What one outer membrane protein target asks of a small binder, mutation by mutation

The target is an OmpH family outer membrane protein from bacteria.

Target sequence: MKLRLIIVAMVFSFLTQAAEGGFKLGFVDLQKTLQGVEAGKTAKSTLEKEVTAKRTGLEKQQQQLQKEAEEFEKKSGLMNEAAKTQKQQELQKKFAELQKTAAESQMELQKRERELTKPIIDEIRSVVEALGREKGMTLVLEKNEGAVLYAQSGEDLTEAVIERFNTRSKSKKK

Starting binder: ARRRERRRRDGRIAAAIRLFLRLFRLFLRILFEDADDDFSFFNPNRSPLLPRLLELLQRALRALFE

Predicted structure:
């Protein structure tokens, strides 16, 4: 009788303690964190400048090519067929180059975004690890794009991560 | 009849060029539209249209020699 009660009590105490202290969930919105940290804002500003430069260059090429196409349309009625065919081929080549430059610019900007954000995301993960340890978290998940469909409870660490990240950044500058 | 066919061809080429330039300006607008509130300028969820627009630009170019 006594031994059975002691075993049940020890099992119950173990199960109770596992339920209360063995699991603590945290969430981080990485997109919001990236946009909220100072290094993320700087990276966004840098990327915006590069995007503007690419856009300006592509628009200039497009405007030049539009002017050439308009001149050809005006003058084509005065051209013999051989000259007209040659000019059409020249324009097609220039339109193909414009399309190629635009496609390459899209790929370069995607690559550049990854380059600028990777070191910031790495530091965010370091901050999340530190905060997770300090708060006794069992697991910290990304709160993004429906990867977590349901959680009964959990602490949103996003603002704490932003604050800690920015504090570390100021200490490193000094 | 031959002159009429050449004039129709020239009209189609001019139309294809104008369509290409309009599609290209739309491509630039979409490419650069969402810089303000989202870090990911090339968010795949936001710009499924860019590969489509590049394909349409290729079709417009091909039409210049059809």

The structures and the binding effects described here were all computed with a model; none of them was measured.

How should Ile17Gln, in the binder's first helix, be ranked against the starting design for binding the target? Result: above it, by prediction, so Gln17 is carried forward. Ile17 rests against the target's Phe95, and Gln17 keeps that contact, so position 17 itself doesn't explain the gain. Elsewhere, the binder's Asp10 picks up a hydrogen bond to the target's Gln88, which may help, while Leu31 and Leu57 lose contacts with the target's Gln106 and Gln99.

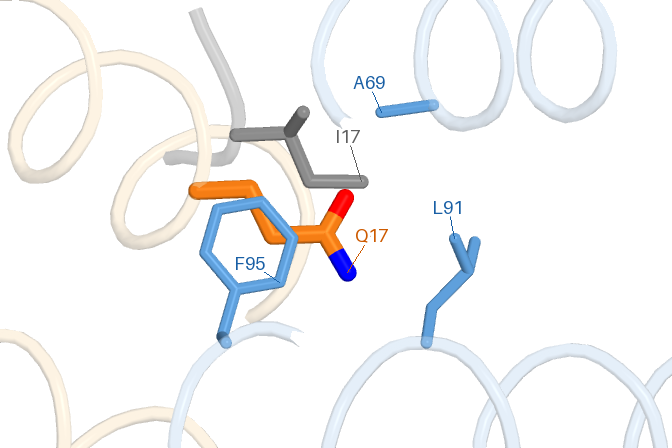
Ile17Gln near the target's Ala69, Leu91 and Phe95, with the old side chain in gray, the new one in orange and the target in blue. Dashes in these pictures mark polar contacts in a single prediction; the text follows the consensus of the predictions, so the two can differ.

Next, Phe20Val, one helical turn further along the same helix. Does it help, hurt or make no difference? Result: it hurts, and the predicted loss is large, so Phe20 stays. In the best design so far, Phe20 sits against the target's Phe95, Leu98 and Gln99. With Val20, the model no longer settles on a trustworthy placement, so there are no new contacts to compare. A likely reason is size: valine is smaller and has no aromatic ring to offer Phe95.

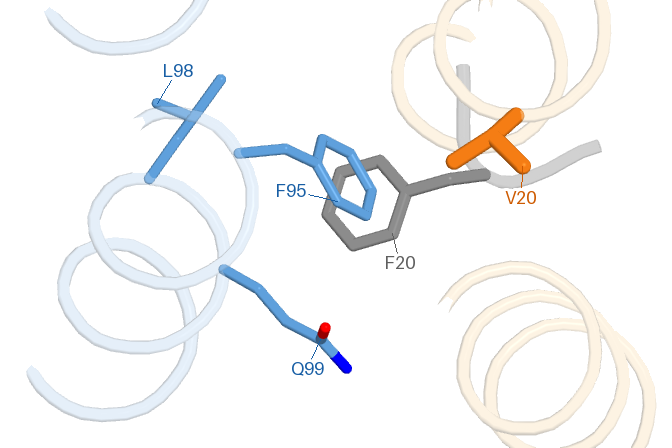
Phe20Val near the target's Phe95, Leu98 and Gln99.

What would you expect from Gln17Pro, which changes the residue gained in the first round? Result: expect much weaker binding, according to the model; Gln17 is kept. Gln17 touches the target's Phe95, but the proline version gives no reliable pose. The probable cause lies in the binder's own fold, since proline tends to break or kink a helix when placed in its middle.

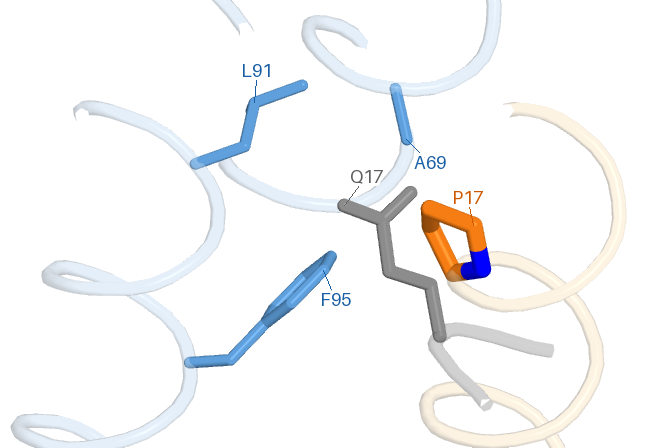
Gln17Pro near the target's Ala69, Leu91 and Phe95.

How should Phe24Thr, also in the first helix, rank against the best design so far? Result: below it, in the model's estimate, and Phe24 remains. Phe24 reaches four target residues: Leu58, Gln62, Leu98 and Ala102. Thr24 holds on to Leu98 alone. Threonine is smaller and more polar, so it probably fills this largely greasy spot poorly. A new contact between the binder's Phe39 and the target's Gln35 doesn't make up for it.

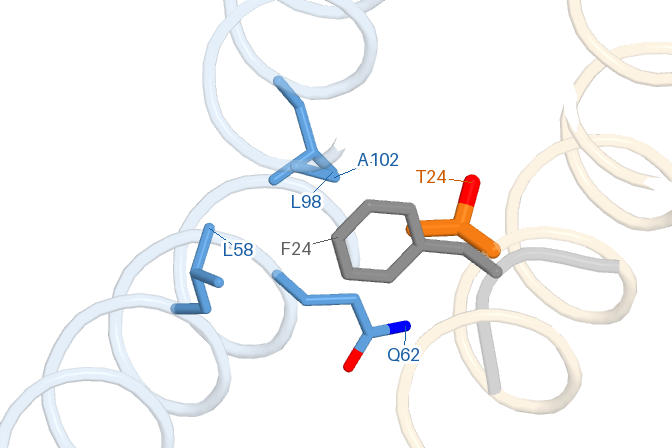
Phe24Thr near the target's Leu58, Gln62, Leu98 and Ala102.

Now four mutations at once: Arg6Tyr, Asp10Thr and Phe20Leu in the first helix, and Leu61His in the second. Do they help, hurt or cancel out? Result: they hurt, with a large predicted drop, and none is kept. Beforehand, Arg6 forms a salt bridge with the target's Glu81 and Asp10 forms one with Lys84, while Phe20 and Leu61 both pack against Phe95. Afterwards the pose is too uncertain to read. Tyrosine and threonine can't replace those charge pairs, which may matter, but this round can't assign the blame to any one change.

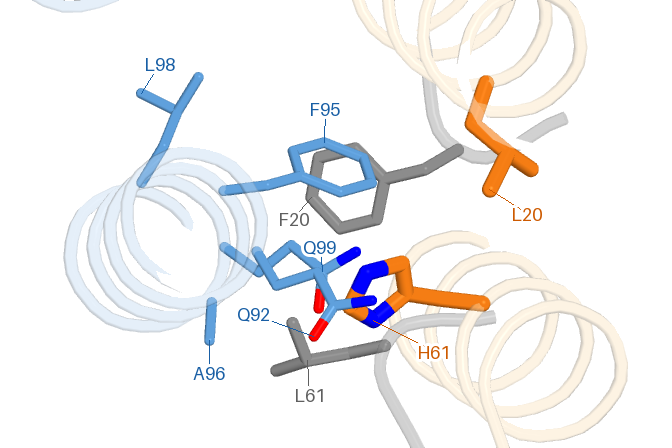
Leu61His and Phe20Leu near the target's Gln92, Phe95, Ala96, Leu98 and Gln99.

What would you expect if Phe42Trp were made in the loop between the binder's helices? Result: expect roughly unchanged binding, as modelled; Phe42 stays. Phe42 packs against the target's Leu34, whereas Trp42 makes only slight contact with it. The swap keeps an aromatic side chain but makes it bulkier, and the weaker contact seems to cost little.

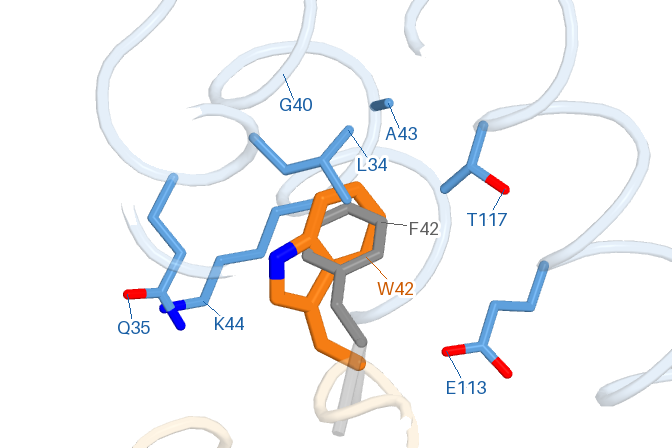
Phe42Trp near the target's Leu34, Gln35, Gly40, Ala43, Lys44, Glu113 and Thr117.

Another set of four: Arg6Tyr, Arg18Leu and Phe27Ser in the first helix, with Leu61His in the second. How should this variant be ranked against the best design so far? Result: far below it, by prediction, so all four are dropped. Arg6 and Arg18 start out in salt bridges with the target's Glu81 and Glu73, Phe27 packs on Ala102, and Leu61 packs on Phe95, Ala96 and Gln99. No dependable pose comes back. The set removes two positive charges and two greasy side chains, a plausible cause taken together, though their separate shares are unknown.

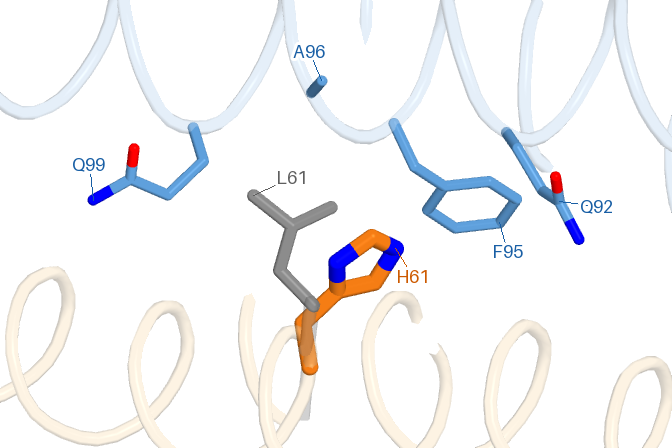
Leu61His, with the variant laid onto the earlier design's pose, near the target's Gln92, Phe95, Ala96 and Gln99.

Phe32Gln falls near the end of the first helix. Does it help, hurt or do neither? Result: it helps, the model predicts, and Gln32 joins the best design so far. Phe32 packs on the target's Val51 and Arg55. Gln32 gives up Val51 but stays against Arg55 and adds hydrogen bonds to Thr52 and Arg55. Since glutamine can hydrogen bond where phenylalanine's side chain cannot, it probably suits these polar neighbors better.

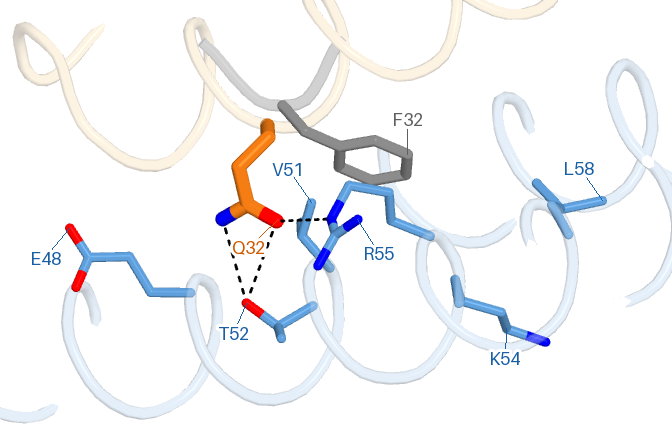
Phe32Gln near the target's Glu48, Val51, Thr52, Lys54, Arg55 and Leu58.

What would you expect of Arg29Asp, another first-helix change, which reverses a charge? Result: expect about the same binding, on the model's evidence, and Arg29 stays. Neither residue makes a lasting contact with the target, which likely explains why the swap matters so little. The binder's Arg25 does lose a hydrogen bond to the target's Gln66, without a visible penalty.

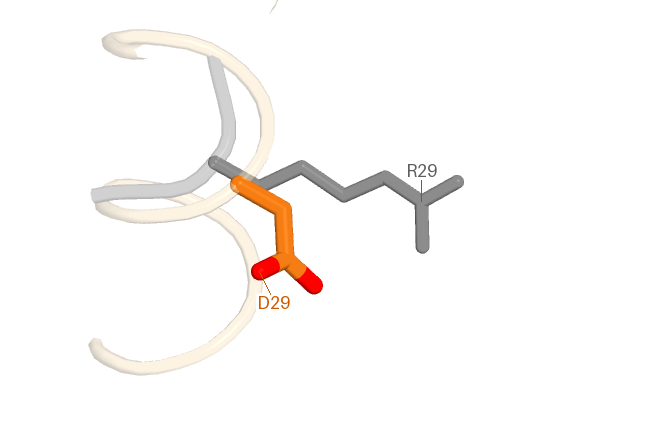
Arg29Asp, with no target residue close enough to be drawn.

How should Asp36Arg, at the end of the first helix, rank against the best design so far? Result: level with it, by prediction, and Asp36 is retained. Asp36 has its negative charge near the target's Glu48, also negative, while its backbone hydrogen bonds to Lys44. Arg36 keeps the backbone bond and removes the like-charge clash. That might have been expected to help, and the contacts don't show why it doesn't.

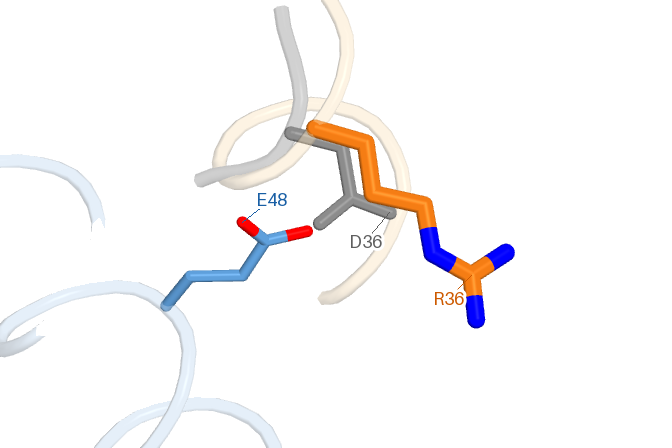
Asp36Arg near the target's Glu48.

Asn43Asp is a loop mutation that adds a negative charge. Helps, hurts or neutral? Result: neutral, in the model's view, so Asn43 stays. Neither version holds a steady contact with the target, which fits the flat outcome. Two hydrogen bonds do appear elsewhere, from the binder's Arg46 to the target's Gln31 and from Gln58 to Gln99, but they bring no clear gain.

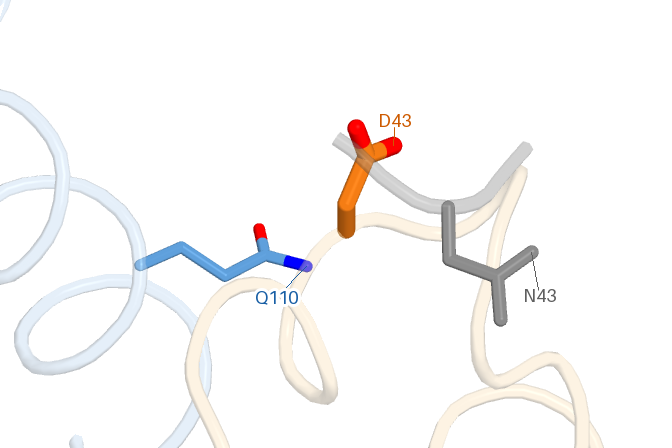
Asn43Asp, with the old binder laid onto the new pose, near the target's Gln110.

What would you expect if Ala14Leu were made in the first helix? Result: expect little change in binding, as computed, and Ala14 is kept. Ala14 just grazes the target's Glu73, while the larger Leu14 packs against it. The extra contact may be worth little because leucine's greasy side chain has no charge to pair with glutamate's.

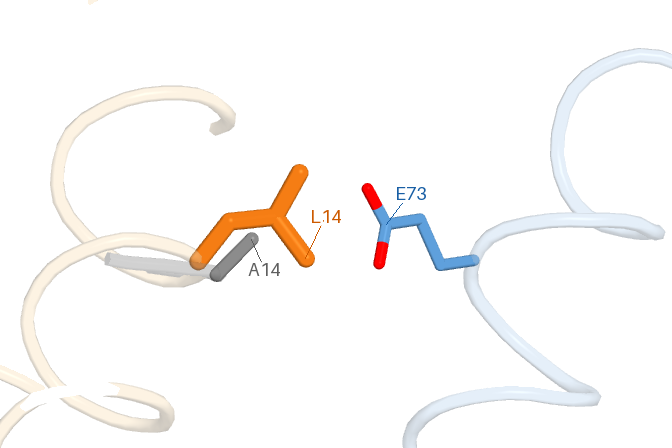
Ala14Leu near the target's Glu73.

The next variant combines Leu28Val in the first helix, Asp37Pro and Asp38Thr in the loop, and Leu57Asp in the second helix. How should it rank against the best design so far? Result: far below it, the model predicts, and nothing is carried forward. Leu28 packs on the target's Arg55, Leu58 and Glu59; Asp38 and Leu57 make only light contacts, and Asp37 makes no steady one. The new pose can't be trusted. Losing bulk at Leu28 may contribute, but the four effects can't be separated.

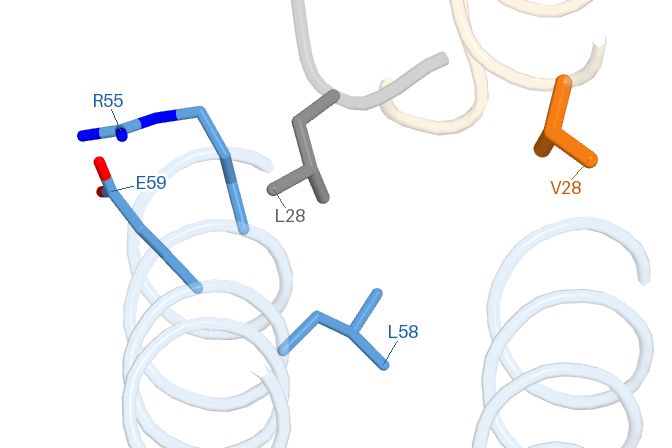
Leu28Val, with the variant laid onto the earlier design's pose, near the target's Arg55, Leu58 and Glu59.

Phe20Thr returns to a first-helix position already tried with valine. Does it help, hurt or make no difference? Result: it hurts, again with a large predicted loss, so Phe20 stays. This time there is a readable pose: Thr20 still touches the target's Phe95 but loses Gln99. Threonine, like valine, is small and lacks a ring, so touching Phe95 is probably not enough without phenylalanine's size and aromatic face.

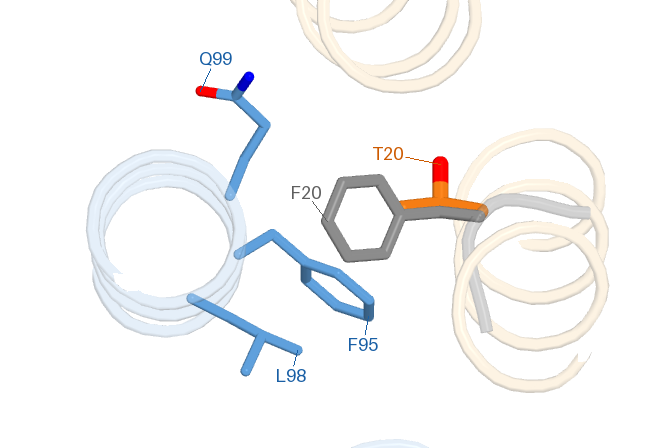
Phe20Thr near the target's Phe95, Leu98 and Gln99.

What would you expect from Phe42Val, at the loop position tried earlier with tryptophan? Result: expect roughly equal binding, by the model's reckoning, and Phe42 remains. Phe42 packs on the target's Leu30, Leu34 and Ile121; Val42 keeps Leu30, gains Gln31 and loses the other two. Valine is smaller but still greasy, which may be enough here.

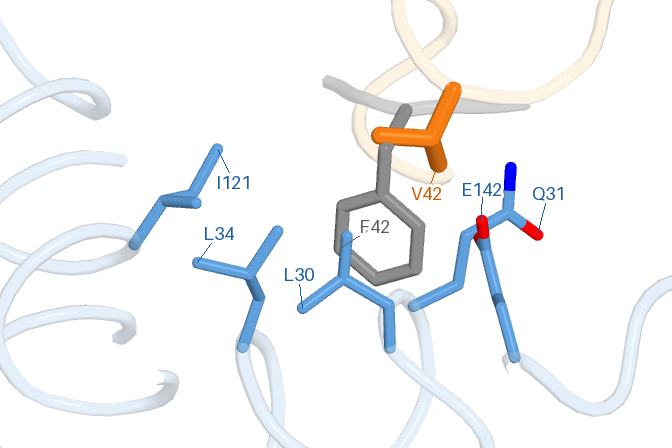
Phe42Val near the target's Leu30, Gln31, Leu34, Ile121 and Glu142.

How should a variant with Ala14Arg and Arg25Asp in the first helix, Phe41Leu in the loop and Leu53Ser in the second helix be ranked against the best design so far? Result: above it, by prediction, and all four mutations are carried forward. Arg14 now packs on the target's Glu73, where its positive charge should be welcome. Asp25 loses most of Arg25's contact with Gln62 and its hydrogen bond to Gln66. Leu41 keeps Glu113, adds Gln110 and Arg114, and gains a backbone hydrogen bond to Glu113. Position 53 has no steady target contact either way. The gain belongs to the set, not to any one member.

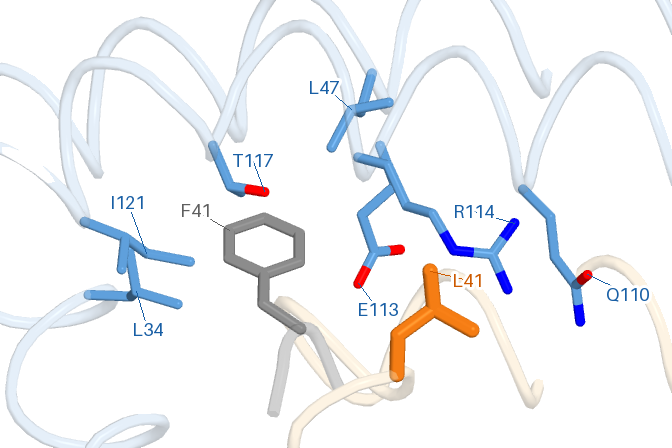
Phe41Leu near the target's Leu34, Leu47, Gln110, Glu113, Arg114, Thr117 and Ile121.

That last variant is the best design overall, predicted to bind far better than the starting one. It carries Ala14Arg, Ile17Gln, Arg25Asp, Phe32Gln, Phe41Leu and Leu53Ser.

Final binder: ARRRERRRRDGRIRAAQRLFLRLFDLFLRILQEDADDDFSLFNPNRSPLLPRSLELLQRALRALFE

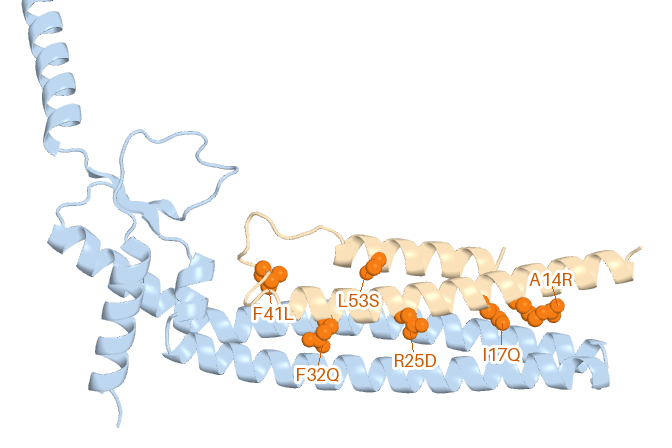
The whole final complex, with the target in pale blue, the binder in pale orange and the side chains that differ from the start as orange spheres.

What does this target want from a binder? The predictions favor a large aromatic side chain at position 20, against the target's Phe95, Leu98 and Gln99; valine and threonine both lose heavily there. Position 24 also favors phenylalanine over threonine, beside Leu58, Gln62, Leu98 and Ala102. Leu28, Phe27 and Leu61 make greasy contacts worth keeping, though they were changed only in groups, so their individual weight is unproven. Phe39 touches many target residues in the final model but was never varied.

Polar side chains have a place too. Glutamine is favored over isoleucine at 17 and over phenylalanine at 32, where it can hydrogen bond with the target. Arginine at 14 and leucine at 41 look promising, but they arrived together with other changes. Position 42 accepts phenylalanine, tryptophan or valine about equally, and the single swaps at 29, 36 and 43 barely register.

The things to avoid are shrinking the aromatic side chains at 20 and 24, and putting proline inside the first helix. It also seems wise not to replace several contact residues at once: three such sets failed badly in the model, and none reveals which change did the damage.